The target, an HK97 gp10 family phage protein from Streptomyces: MARRSGGIHVRIDGMARLRERLADLEPRLIEALQKAVRESAEAVQGETERTVPVDHSGRDTHHLKDGVTIRYAENKLSADIGWFDPDDYYARFVEHGTVRTPPQPSLGPALELERRRYVARLTEEVRAVLRW

The starting design, a 73-residue minibinder: MKYYLAVATIRKLKDKETGFIFYRMMSQLFEVKDIEEGKELLVNIVKSANPDNAEEQIEALAKLFDEIADKLN

The site combines an exposed strand edge with neighbouring helices. The binder's second strand makes backbone hydrogen bonds to target L77, A79 and I81, while side chains from both its strands rest on target residues such as L33, F84, L111 and Y118. All structures and binding effects here are predictions, not measurements. Each variant is made from the baseline, the best design so far, and mutated positions always belong to the binder.

We begin with F to L at position 20 and S to T at 27, both in the second strand, and A to S at 49 in the first helix. F20 lies against target W83, F84, P86, D88 and Y89, S27 touches target L33 and hydrogen-bonds to Y118, and A49 has no steady contact. The variant is predicted to bind more tightly and becomes the baseline. L20 keeps its neighbours except P86, S49 grazes target I8, and T27 adds packing on target V37 and Y118. Threonine suits strands and its methyl may fill space, but the credit cannot be divided.

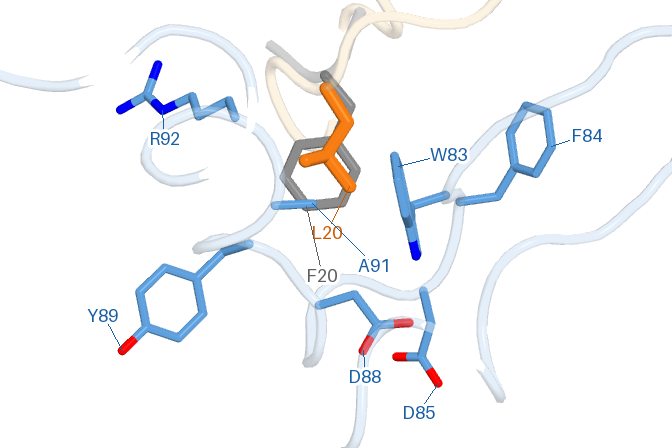
F to L at position 20 near target W83, F84 and Y89, with the old side chain gray, the new one orange and target residues blue. Only one of the repeated predictions is pictured each time, with dashes for its possible hydrogen bonds; the description keeps to bonds found in a majority of the models.

Next come I to V at position 21, in the second strand, and K to E at 63, in the second helix. I21 brushes target H96 and L107, and K63 has no steady partner. The modelled interface binds far better, and both mutations are carried forward. V21 makes the same light contacts, while E63 just reaches target R127. The pose shifts, bringing M25 onto target V44 and E56 into a salt bridge with target R116. Charge complementarity may help, though neither mutation is tested alone.

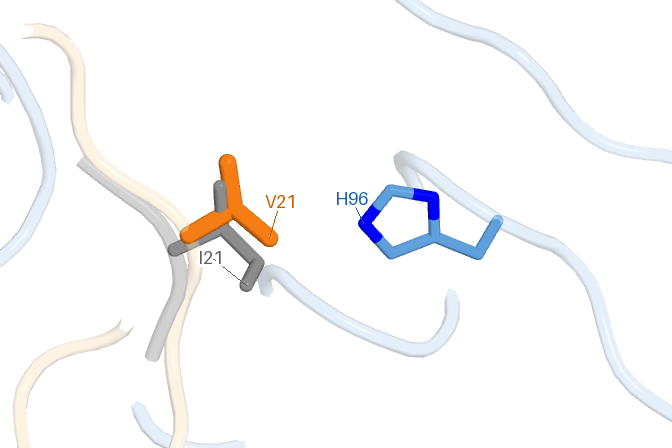
I to V at position 21, beside target H96.

Now take A to F at position 8 (first strand), Y to L at 23 (second strand) and E to M at 56. A8 packs on target Y118, Y23 on target L107, G108 and L111, and E56 pairs with target R116. The prediction is a large impairment. In a shifted pose, F8 hardly meets Y118, L23 loses G108 while gaining I81, and M56 has no steady contact. Poorer packing and the missing salt bridge could both contribute.

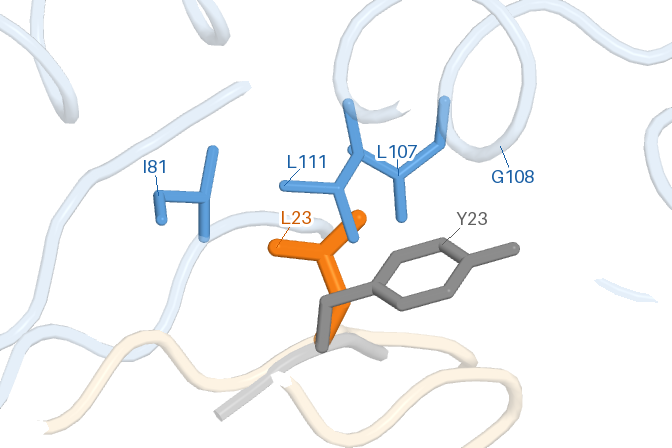
Y to L at position 23, among target I81, L107, G108 and L111.

In the second helix, we try L to F at position 64 and I to V at 68. L64 rests on target T123 and V126, and I68 on target V126 and L130. Predicted binding is far weaker than the baseline's. The pose moves, F64 meets target I12 instead, and V68 loses steady contact. The ring may be too bulky for this helix pairing, or valine too short.

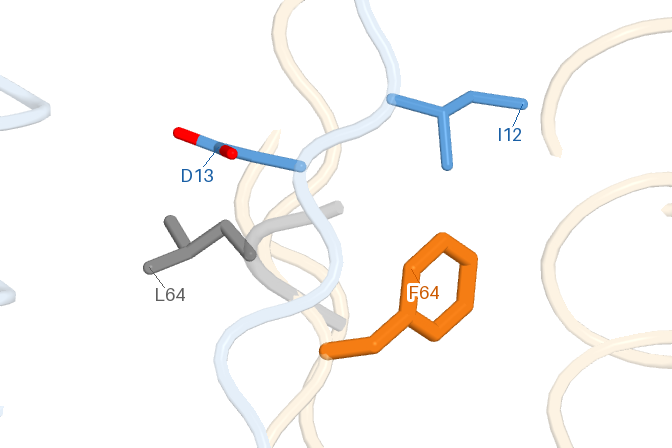
L to F at position 64 near target I12 and D13, with the old binder laid onto the new pose.

Another variant combines T to I at position 27 with L to Q at 64. T27 packs on target L33, V37 and Y118 and hydrogen-bonds to the L77 backbone, while L64 covers target T123 and V126. The computed interface binds far worse. The pose shifts, and I27 gains target L122 but keeps only its backbone bond to L77. Q64 has no steady contact, plausibly because a polar amide suits this patch poorly.

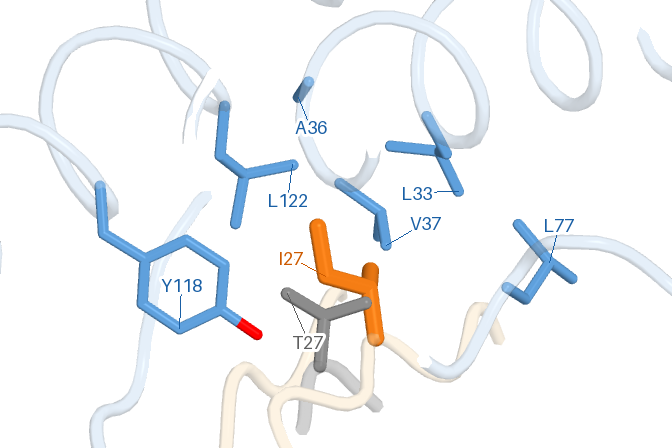
T to I at position 27, with target L33, V37, L77, Y118 and L122.

Consider Y to L at position 4 (first strand), L to F at 20 and E to Q at 67 (second helix). In the baseline, Y4 covers target L25, E26 and L29, L20 sits on target W83, A91 and R92, and E67 forms a salt bridge with target R127. A large loss of binding is expected. With the pose shifted, L4 only grazes target L29, F20 returns to target F84, D88 and Y89, and Q67 loses R127. Reduced coverage at position 4 is one possible cause.

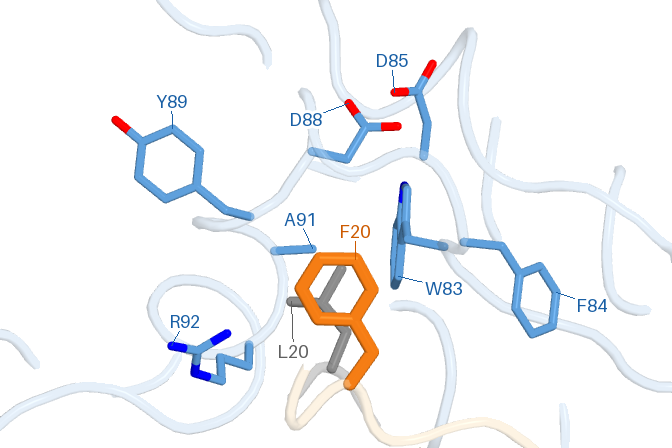
L to F at position 20, near target W83, F84, Y89 and R92.

Within the second strand, we try L to I at position 20 and Q to M at 28. L20 contacts target W83, A91 and R92, and Q28 lightly touches target L33. The variant is predicted to bind about as tightly as the baseline, which stays. I20 packs on target F84 instead, and M28 remains peripheral. Position 20 apparently accommodates either aliphatic shape.

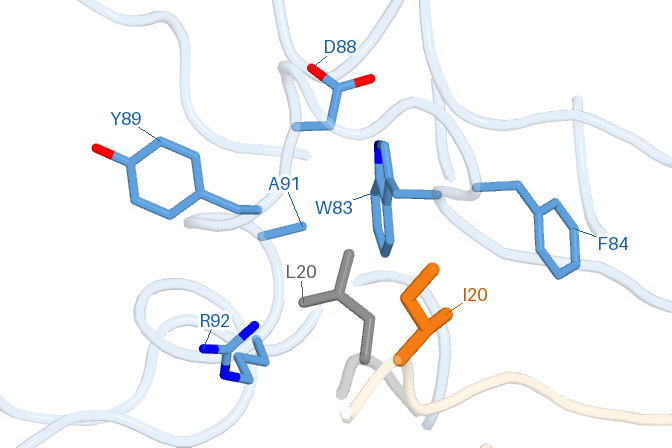
L to I at position 20, near target W83, F84, A91 and R92.

Next are Y to F at position 4 and, in the second strand, F to Y at 22 and L to A at 29. Y4 lies on target L25, E26 and L29, F22 on target D80 and F84, and binder L29 on target L29 and I30. The modelled interface binds much worse. The pose changes: Y22 keeps its partners, F4 retains only target L29, and A29 meets target L33. Trimming positions 4 and 29 probably leaves this helix less well covered.

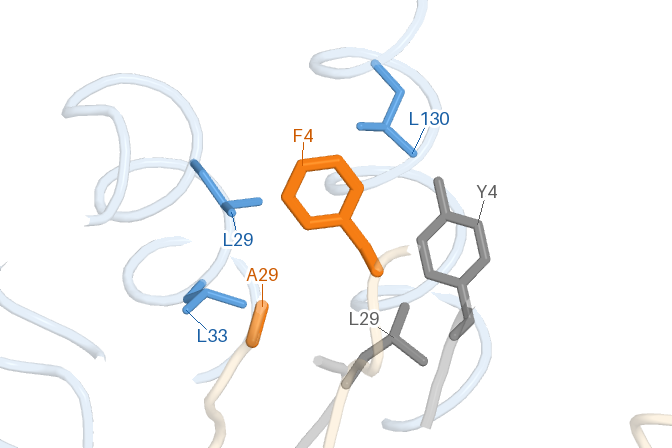
Y to F at position 4 and L to A at 29 near target L29 and L33, with the old binder laid onto the new pose.

Now L to I at position 20 joins L to I at 64 and E to L at 67. The old residues touch target W83, A91 and R92, target T123 and V126, and target R127, respectively. The prediction is a wash, so the baseline stands. I20 again meets target F84, I64 keeps its partners and adds target L122, and L67 packs against R127. This salt bridge seems dispensable, at least when packing replaces it.

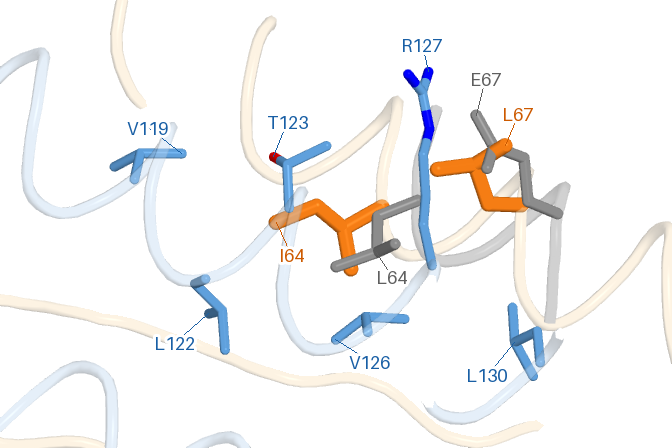
L to I at position 64 and E to L at 67, along target L122, T123, V126 and R127.

We turn to A to N at position 8, M to V at 25 (second strand) and Q to L at 57 (second helix). A8 touches target Y118, M25 reaches target S40, V44, I81, L111 and Y118, and Q57 rests on target V119. Binding is predicted to be far weaker. No reliable pose emerges, so new contacts cannot be read. Valine lacks methionine's reach, which makes it a suspect but no more.

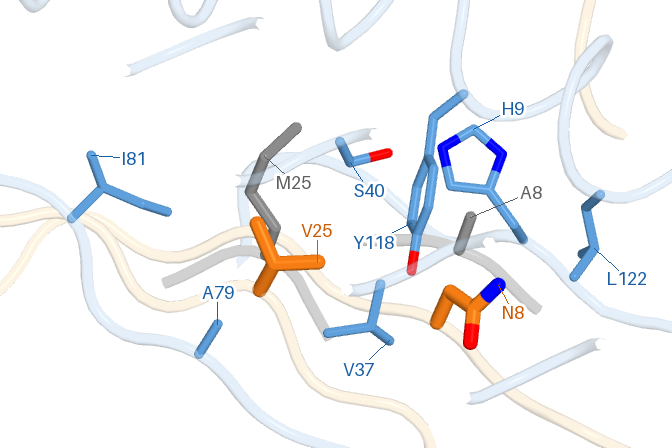
M to V at position 25 and A to N at 8, near target S40, I81 and Y118.

The second helix next receives E to K at position 56 and L to P at 61. E56 pairs with target R116, and L61 packs on target V119. The computed interface binds far worse. In the altered pose, K56 has no steady partner and P61 only brushes target H9. Lysine cannot replace an acid opposite arginine, and proline probably distorts the helix.

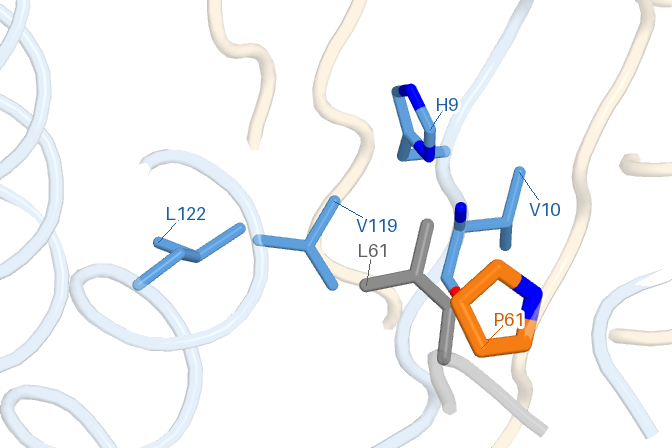
L to P at position 61, with target H9, V119 and L122.

Take I to V at position 10 (first strand), L to F at 29 and E to R at 56. I10 contacts target L111, R115 and Y118, binder L29 touches target L29 and I30, and E56 pairs with target R116. The prediction is an impairment. V10 loses R115, and R56 sits near the like charge of R116. F29 adds target E26 and L33, but Y4 loses its packing on that helix. Repulsion and competition for space are both plausible.

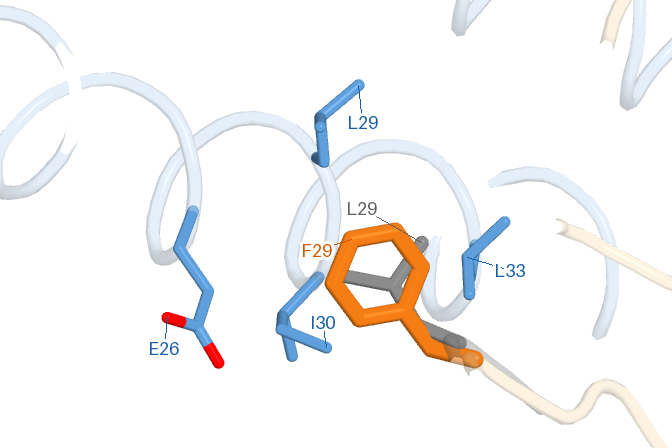
L to F at position 29, against target E26, L29, I30 and L33.

Another pairing is T to W at position 18, in a loop touching target P86, and E to D at 56, the partner of target R116. The variant is predicted to bind far less tightly. Its placement is too uncertain for contacts to explain why. Tryptophan adds bulk, while aspartate keeps the charge but shortens its reach.

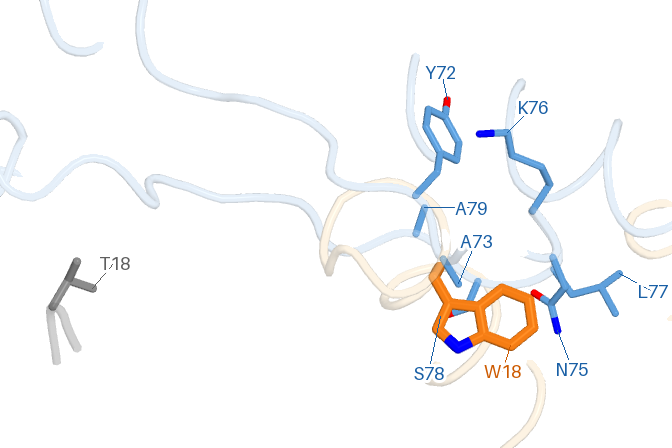
T to W at position 18 near target Y72, N75 and L77, with the variant laid onto the earlier design's pose.

We then try Y to L at position 4, A to L at 6 (first strand) and F to P at 22. Y4 covers target L25, E26 and L29, A6 grazes target L33 and L122, and F22 lies on target D80 and F84. The modelled interface binds much worse. L6 packs on target L33 and V126, but L4 and P22 make only glancing contacts. Proline lacks both the aromatic ring and a backbone NH, so it may also disturb the strand.

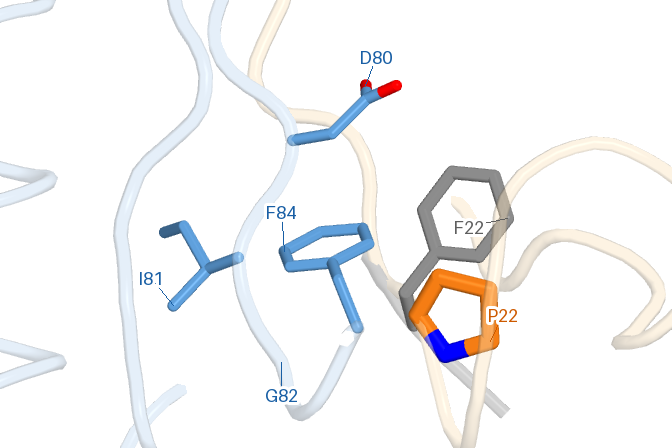
F to P at position 22, beside target D80, I81 and F84.

Consider L to R at position 61 with E to Q at 67, replacing packing partner L61 at target V119 and the acid at target R127. A large impairment is predicted. R61 scarcely touches target V119 and L122, while Q67 still hydrogen-bonds to R127. Since an uncharged residue was tolerated at 67 earlier, putting a charge on the nonpolar patch is the likelier cause.

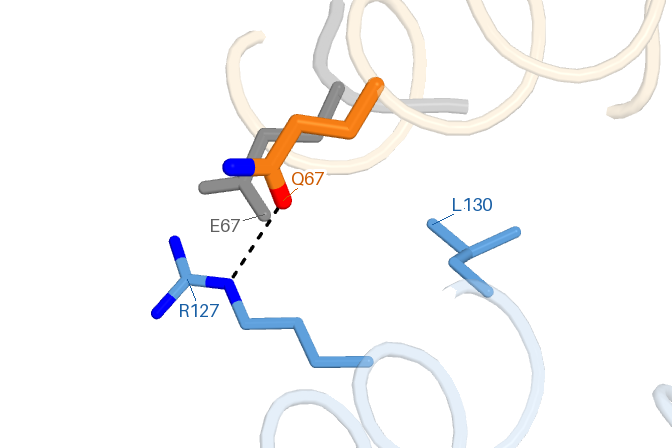
E to Q at position 67, with target R127 and L130.

Now take A to P at position 8, N to Q at 50 (a loop) and L to Q at 64. A8 packs on target Y118, N50 brushes target R115, and L64 rests on target T123 and V126. Predicted binding is far weaker. The pose shifts and P8 adds target L122, but neighbouring T9 loses its backbone hydrogen bond to Y118, and neither glutamine holds a contact. Strand distortion and lost helix packing may both matter.

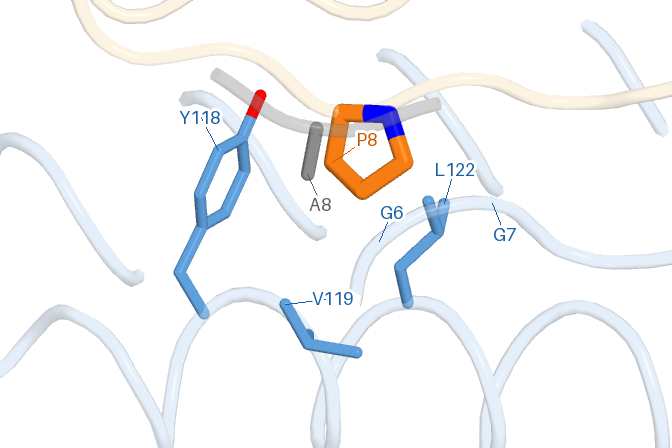
A to P at position 8, near target Y118, V119 and L122.

The best design is therefore the second variant, carrying L20, V21, T27, S49 and E63. It is predicted to bind far better than the start, with a confidently modelled interface.

Its sequence: MKYYLAVATIRKLKDKETGLVFYRMMTQLFEVKDIEEGKELLVNIVKSSNPDNAEEQIEALAELFDEIADKLN

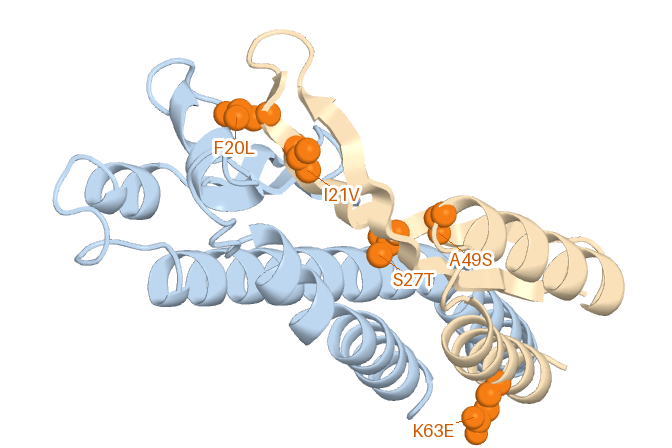
The final complex, with the target pale blue, the binder pale orange and side chains that differ from the start as orange spheres.

What does this target want? The predictions favor an intact strand pairing with target L77 to I81, with aromatic residues at binder positions 22 and 23, a long nonpolar side chain at 25 and threonine at 27. They favor leucine or isoleucine at 20, tyrosine at 4, leucine at 29, and small A8 beside I10 against target Y118. On the second helix, they favor aliphatic residues at 61, 64 and 68, glutamate at 56 opposite target R116, and perhaps glutamate at 63 near target R127.

They disfavor proline in the contacting strands and helix, positive charge at 56 or 61, and polar or aromatic replacements at 64. Because every variant changes several positions, each of these preferences remains an inference.